A phenylalanine on a strand near the C-terminus is the landmark of this site on elongation factor 1-beta from Nitrososphaerota. The binder is a 125-residue nanobody, numbered sequentially along its chain rather than by an antibody scheme. All structures and binding outcomes given here are computed, and none is measured.

Target sequence: MAKVLMLIRVMPSDETVDLDGLVDKISKGLPEGIELRESKREPIAFGAESLLMAFTMPDEEGHAYALEEYLRSFPEIQEFVTEFVTRI

Starting nanobody: EVQLVESGGGLVEAGGSLRLSCVASGLTFRIPLLAWFRQVPGQEREFVSHILRRVPYSYYADSVKGRFTISRDNAKNAMYLQMNELKPDDTAVYYCAATTRSSLDDVSDEEGYFWGQGTQVTVSS

Backbone model:
Amino acid sequence: MAKVLMLIRVMPSDETVDLDGLVDKISKGLPEGIELRESKREPIAFGAESLLMAFTMPDEEGHAYALEEYLRSFPEIQEFVTEFVTRI
Amino acid sequence: EVQLVESGGGLVEAGGSLRLSCVASGLTFRIPLLAWFRQVPGQEREFVSHILRRVPYSYYADSVKGRFTISRDNAKNAMYLQMNELKPDDTAVYYCAATTRSSLDDVSDEEGYFWGQGTQVTVSS
């Protein structure tokens, strides 16, 4: 079955956000078919950290949009950027 | 520029193990993904495995899943492929590959990669 891998950088709304807790929240509510495969904290600037998150989903219309709309629902997320996409 | 040098190939009996290494130099680019491919003469290169450089996500072709393990060592700019339970069908030239693109149409396509020169793996029955 063809799947898509998306690597997304998630920037928290401020430095008080519990990034481990955010990963847990994101993981538990993922839209059907979408899996969080790995995540990692990454420093960006001035002591701030972001999350790099690798998601997989079926290579079908709508999954990437559903993931993006899901991530937009989190007040803990200031913004997110897709850094790498490929069919696997 | 990016240079990839493979090593660790050789002749091994079926059921045996080999560990391939790939040392990368010229990594002035942010390279999102490193991969192993293999090729039997007269056939197209076949995807074996890849690993993301910044997140410890890895992926395997079905034919090698459970027998091969990809890993990396960022301090050495190196990637490894531990190959266990080798079969005669695993005989091929193995290539290290890297991409500088932020998007690939398909990880198994040869387009979009920089390639090493390859290392021969021969599995005797």

The phenylalanine is target F84. In the starting model it meets binder P32 and L33 of CDR1, L52 of CDR2 and L104 of CDR3. CDR3 also pairs its backbone with target V85 and R87, while CDR2 covers target L5, L7 and L52 and reaches the charged stretch from R37 to E42. Each design modifies the incumbent, meaning the best design so far, and is compared with it.

Design 1 combines V55I and Y57R in CDR2, and the predicted outcome is a large loss of binding. In the incumbent, binder V55 rests on target L7 and L52, and Y57 lies across target L5, R37, E38, A54 and T56. The variant cannot be placed reliably. Exchanging an aromatic ring for a positive charge near target R37 is a possible cause, but this design does not separate the changes.

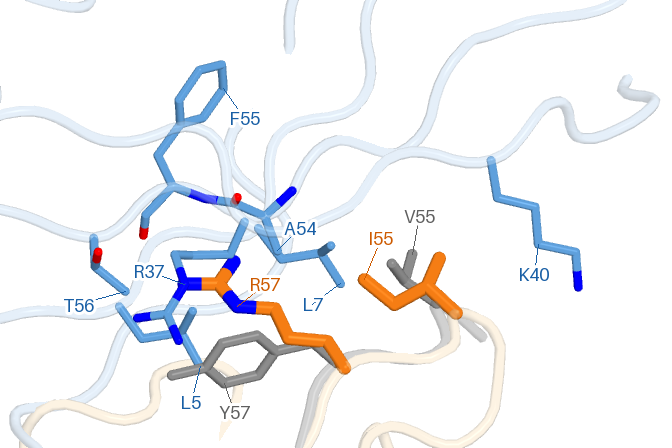
V55I and Y57R overlaid on the incumbent's pose near target L5, L7, R37 and T56, with old side chains gray, new ones orange and target residues blue. Throughout, dashed lines are the polar contacts of just the one model drawn; the discussion ignores those that don't recur across predictions.

Design 2, with V55I alone, should bind about as avidly as the incumbent, according to the model. The longer side chain keeps target L52 and trades L7 for E38, S39 and K40. Binder Y57 gives up target E38 and T56, and binder D106 picks up R87. These shifts appear to balance, and the starting design remains the incumbent.

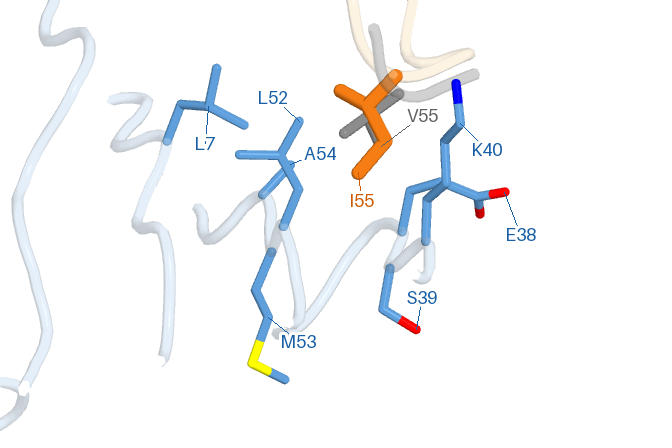
V55I with target L7, E38, S39, K40 and L52.

With R54A and V55I in place, design 3 is predicted to bind better. Binder R54 in CDR2 forms salt bridges with target E42 and E83 and touches L52, but it also sits close to the positive R9. Alanine keeps only the backbone hydrogen bond to target K40. Elsewhere, binder T99 reaches F84, Y57 covers less of the target, and framework R72 approaches the like-charged K40. Since V55I alone is neutral, the gain points to R54A, at least alongside isoleucine. The salt bridges may not repay the repulsion and the cost of confining a long charged side chain. Both changes are carried forward.

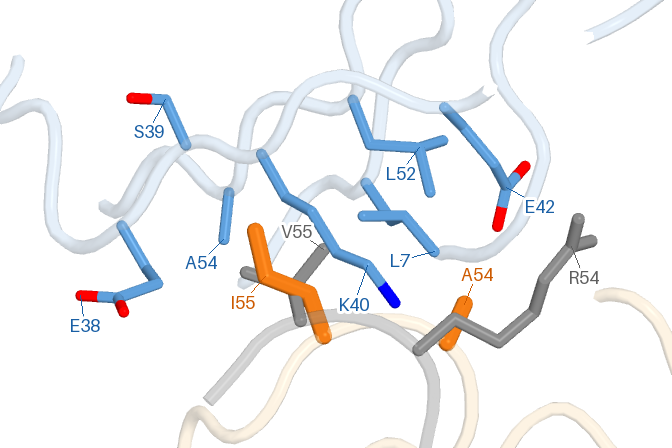
R54A and V55I with target E38, K40, E42 and L52.

Design 4 introduces D105S and D106G in CDR3, and the computed result is a large loss. Binder D105 has a backbone hydrogen bond to target R87, and D106 leans against that residue. The replacements only graze the strand, and binder S103 and V107 lose contacts with target V85 and T86, respectively. Removing negative charge beside an arginine, or adding a flexible glycine, could loosen the loop. The changes are dropped.

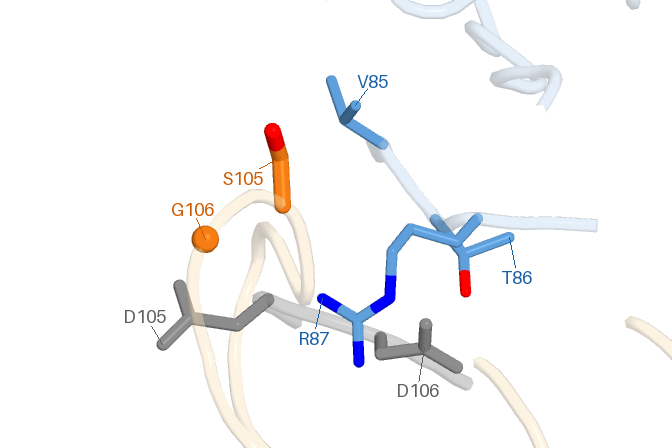
D105S and D106G with target V85, T86 and R87.

Design 5, carrying S103G, is expected to bind far less avidly than the incumbent. The CDR3 serine touches target V85 and sits between binder residues that hydrogen-bond to its backbone. With glycine, no dependable complex emerges. Losing the side chain may both remove a contact and make this paired segment too mobile.

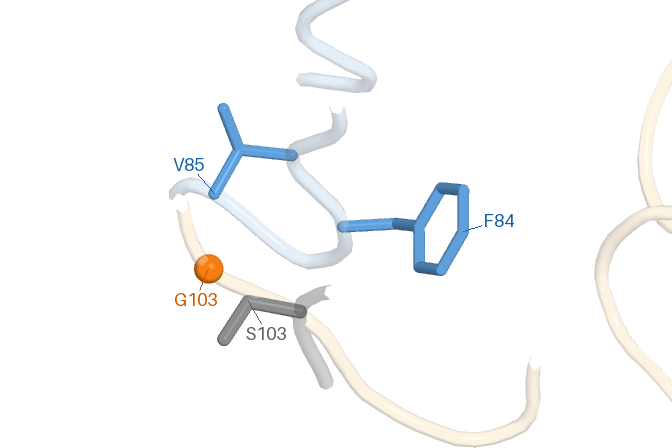
S103G with target F84 and V85.

With L104I and D105S, design 6 is predicted to bind much worse. In the incumbent, binder L104 lies against target F84 and makes backbone hydrogen bonds to V85 and T86, while D105 bonds to R87. The variant's position on the target is uncertain, so the contacts cannot show how much each change contributes.

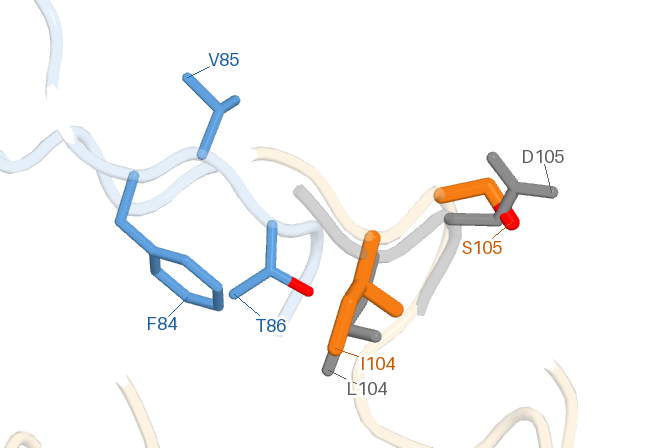
L104I and D105S with target F84, V85 and T86.

For design 7, which pairs T99S with L104F, the modelled outcome is a large loss. Both CDR3 positions touch target F84 in the incumbent. One change removes a methyl group and the other adds a ring, and the model finds no settled binding arrangement. A poorer fit around F84 is plausible, though it cannot be assigned to either change from this design.

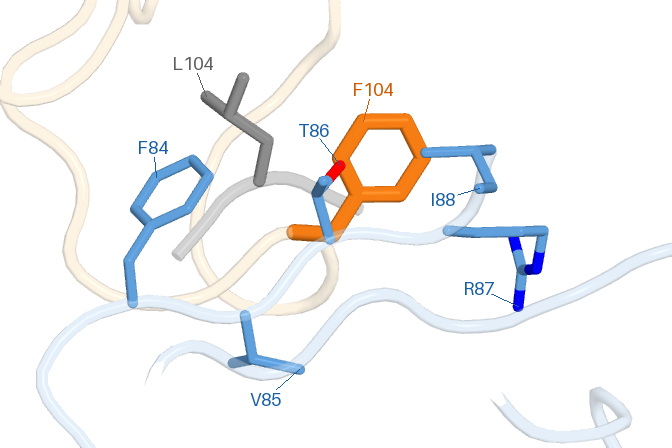
L104F overlaid on the incumbent's pose beside target F84, V85, T86 and R87.

Design 8, with L104I alone, is computed to bind far less avidly than the incumbent. Isoleucine retains the F84 contact and the backbone hydrogen bonds, and adds contact with target T86. Binder D105 even gains a salt bridge to R87, and Y57 regains E38. These contacts do not explain the loss. The position may be sensitive to shape, since isoleucine branches closer to the backbone than leucine does.

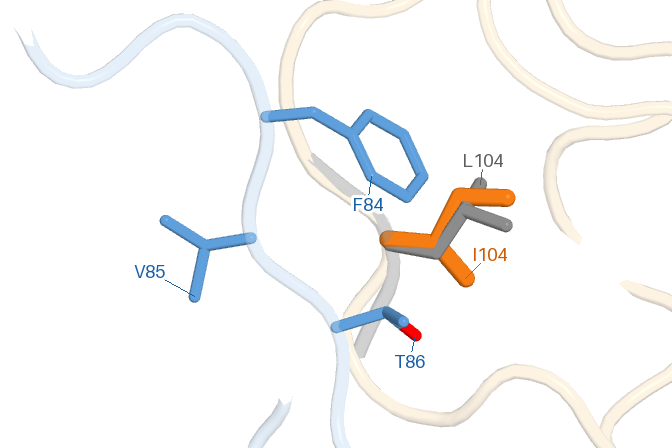
L104I with target F84, V85 and T86.

With D106I, design 9 is expected to bind much worse. The CDR3 aspartate lies against target R87, whereas the isoleucine variant has no trustworthy placement. A branched hydrocarbon offers nothing to the arginine's charge and may also alter the loop's conformation. Design 4, which likewise removes this aspartate, is consistent with that reading.

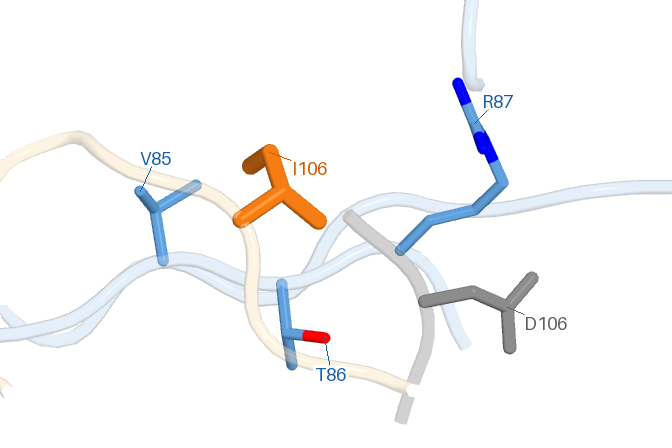
D106I overlaid on the incumbent's pose beside target V85, T86 and R87.

The predicted effect of T99F, in design 10, is a large loss. Binder T99 is part of the group surrounding target F84, and with phenylalanine in its place the complex is poorly defined. Although aromatic rings often pair well, there may be no room for another one here.

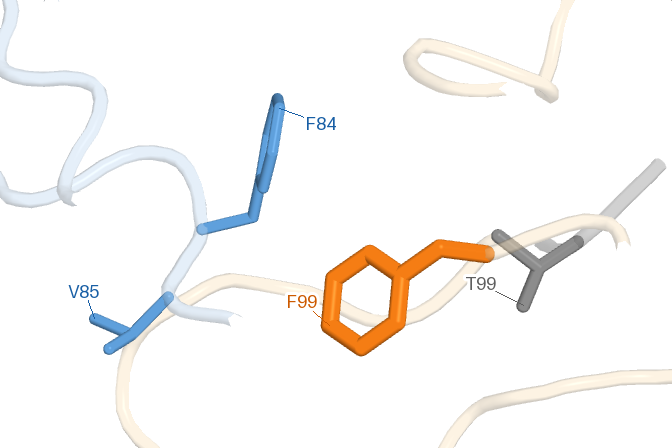
T99F with target F84 and V85.

Design 11, carrying I55Y and P56T in CDR2, should bind far less avidly by the model's estimate. Binder I55 fits against target E38, S39, K40 and L52, but tyrosine merely brushes K40. Threonine turns the proline's faint contact with target E38 into a closer one with a hydrogen bond, and binder R53 forms salt bridges with E42 and E83 while nearing R9. Meanwhile, binder L52 leaves F84, A54 loses its bond to K40, and Y59 leaves I88. The loop seems to shift, and its new polar contacts apparently fail to compensate.

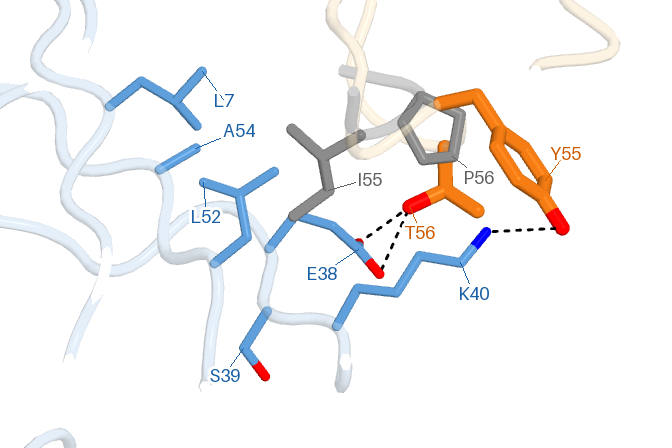
I55Y and P56T with target E38, S39, K40 and L52.

With L104Q, design 12 is predicted to bind much worse. Glutamine puts a polar amide where leucine meets the ring of target F84, and no convincing complex results. Together with the isoleucine variant, this suggests that the position needs leucine's shape as well as a nonpolar surface.

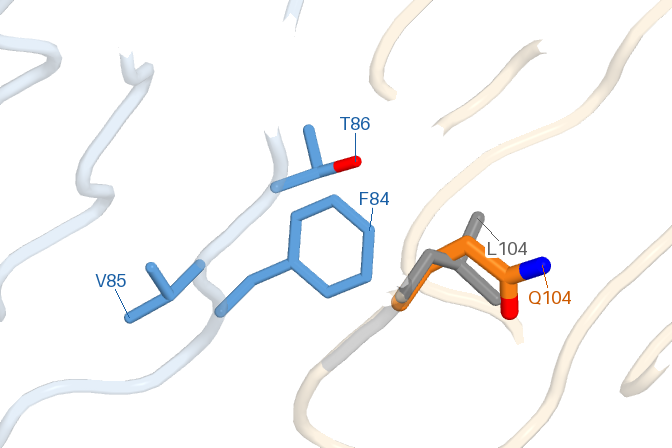
L104Q with target F84, V85 and T86.

Design 13 makes the change Y57R alone, and the computed outcome is a large loss. In the incumbent, the tyrosine rests on target L5 and R37. The arginine variant cannot be positioned with any certainty, which makes this change a likely cause of the result in design 1. A flat ring presumably suits the leucine and the arginine's long stem, whereas a positive charge may be repelled by R37.

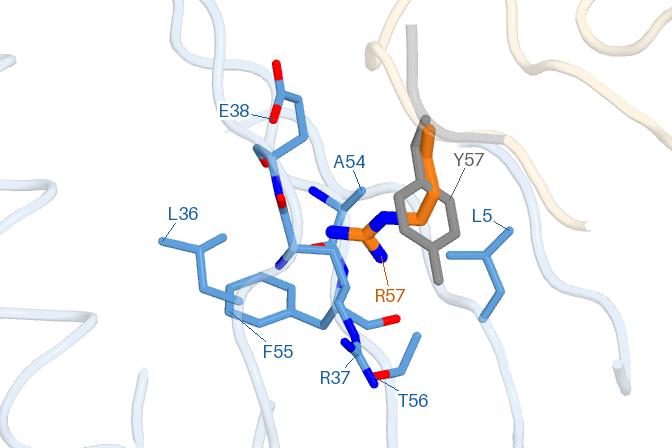
Y57R overlaid on the incumbent's pose near target L5, R37, E38 and T56.

Design 14, with L33F in CDR1, is expected to bind far less avidly than the incumbent. Binder L33 sits against target F84, and enlarging it leaves the binding arrangement unresolved. As at position 99, the inference is that a ring crowds the space around the target's phenylalanine.

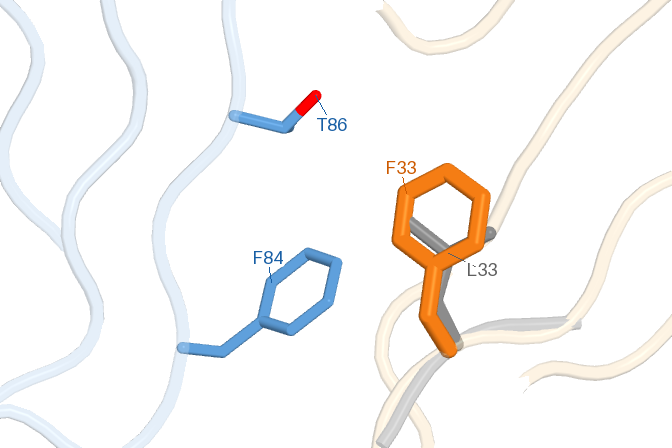
L33F with target F84 and T86.

With L104F alone, design 15 is predicted to bind much worse. Leucine's contact with F84 and its backbone bonds give way to a complex that the model cannot define. This change could therefore account for design 7 without T99S. Isomeric, polar and aromatic replacements all fare poorly here, suggesting a close steric match to leucine.

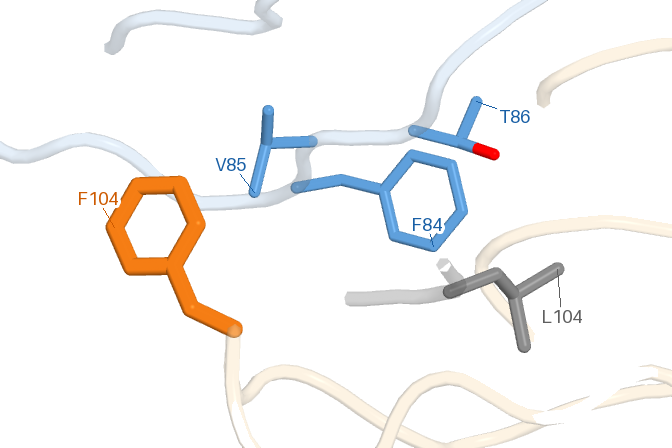
L104F overlaid on the incumbent's pose beside target F84, V85 and T86.

For design 16, carrying S103E, the modelled outcome is an improvement. Glutamate touches target V85 as serine does, and binder Y57 regains contact with target E38. The glutamate makes no salt bridge, so the contacts offer little explanation. Its longer side chain may cover V85 better or steady the loop, which would fit the opposite result with glycine. S103E is carried forward.

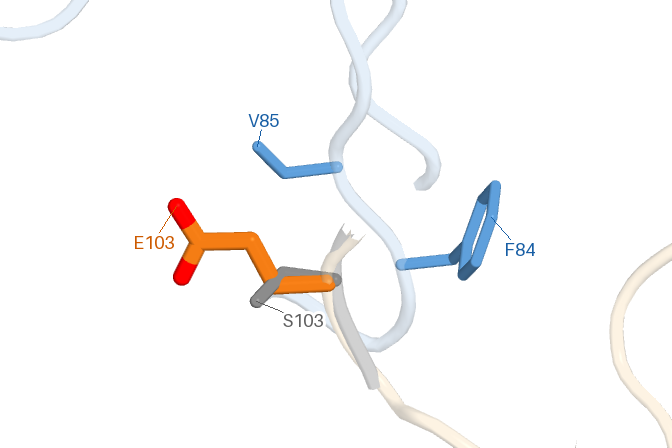
S103E with target F84 and V85.

Design 17, with Y59A in CDR2, is predicted to bind more avidly than the incumbent. The tyrosine touches the target's C-terminal I88, while alanine has no lasting contact with the target. Binder V107 still covers I88. The contacts do not account for the gain, although removing the ring may let the neighboring loops settle more easily. Y59A is carried forward.

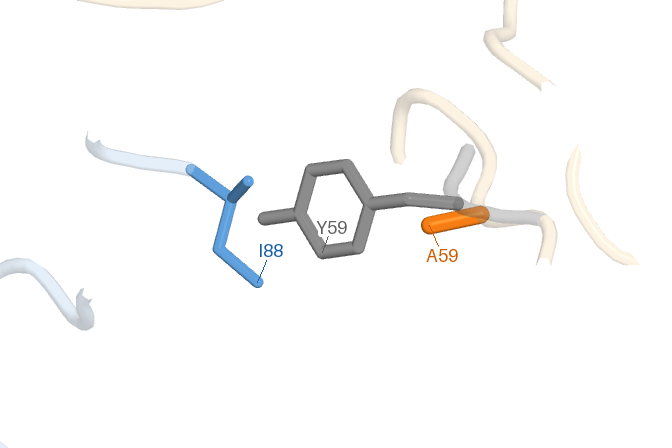
Y59A with target I88.

With R101Q and L104I in CDR3, design 18 is expected to bind worse. Position 101 only skims target F84 with either side chain. Isoleucine at 104 keeps F84 and the backbone pairing with V85, and adds contact and a backbone hydrogen bond with T86. Binder D105 gains backbone pairing with R87. The added contacts again leave the loss unexplained. Design 8 casts suspicion on L104I, but the effect of R101Q is not isolated, and neither change is kept.

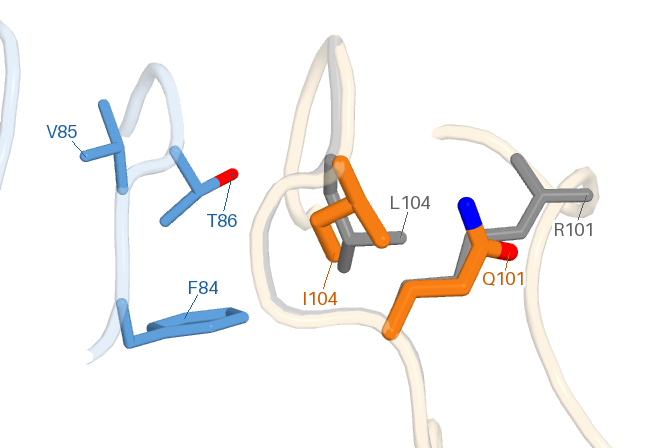
R101Q and L104I with target F84, V85 and T86.

Design 19 combines A54E in CDR2 with D105G in CDR3, and the predicted outcome is a large loss. Glutamate keeps alanine's backbone bond to target K40, touches L52 and forms a salt bridge with R9, but it also lies near the negative E83. This mirrors the original arginine, as either charge finds both a partner and a like-charged neighbor. Glycine at 105 retains the backbone hydrogen bond to target R87 but loses the salt bridge that aspartate makes in the incumbent. Either change, or both, may be responsible.

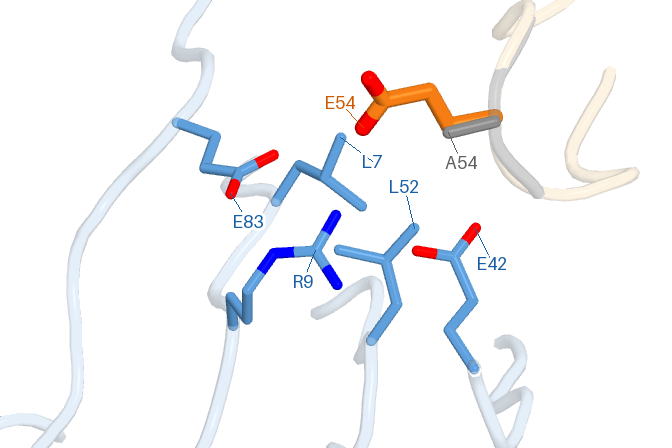
A54E with target R9, E42, L52 and E83.

The best design overall is design 17, which carries R54A, V55I, Y59A and S103E. It is predicted to bind far better than the starting nanobody, and its interface is modelled with confidence.

Final nanobody: EVQLVESGGGLVEAGGSLRLSCVASGLTFRIPLLAWFRQVPGQEREFVSHILRAIPYSAYADSVKGRFTISRDNAKNAMYLQMNELKPDDTAVYYCAATTRSELDDVSDEEGYFWGQGTQVTVSS

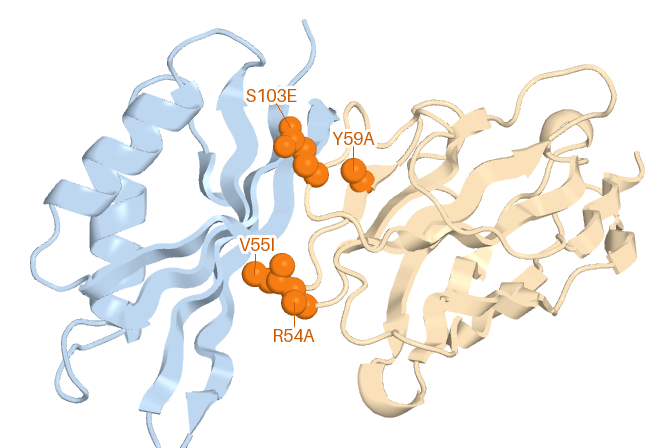
The whole final complex, with the target pale blue, the binder pale orange and the side chains that differ from the start as orange spheres.

The predictions favor a binder that surrounds target F84 with compact side chains and pairs its CDR3 backbone with target V85 to R87. Binder P32, L33, L52, T99 and L104 supply the surface around F84. Leucine is preferred to every alternative tried at 104, and phenylalanine is disfavored at 33, 99 and 104. Along the paired strand, where S102 and V107 contribute backbone bonds, position 103 does best with glutamate and poorly with glycine. Aspartates at 105 and 106 appear to suit target R87, although 105 is only ever changed in combination.

In CDR2, the predictions favor tyrosine over arginine at 57, against target L5 and R37, and accept valine or isoleucine at 55, against target L52. Alanine is preferred at 54, which faces the mixed charges of target R9, E42 and E83, and at 59, where the contact with I88 is dispensable. The features to avoid are extra bulk around F84, glycine in the paired CDR3 segment, and charges that gain a salt bridge only by approaching a like charge.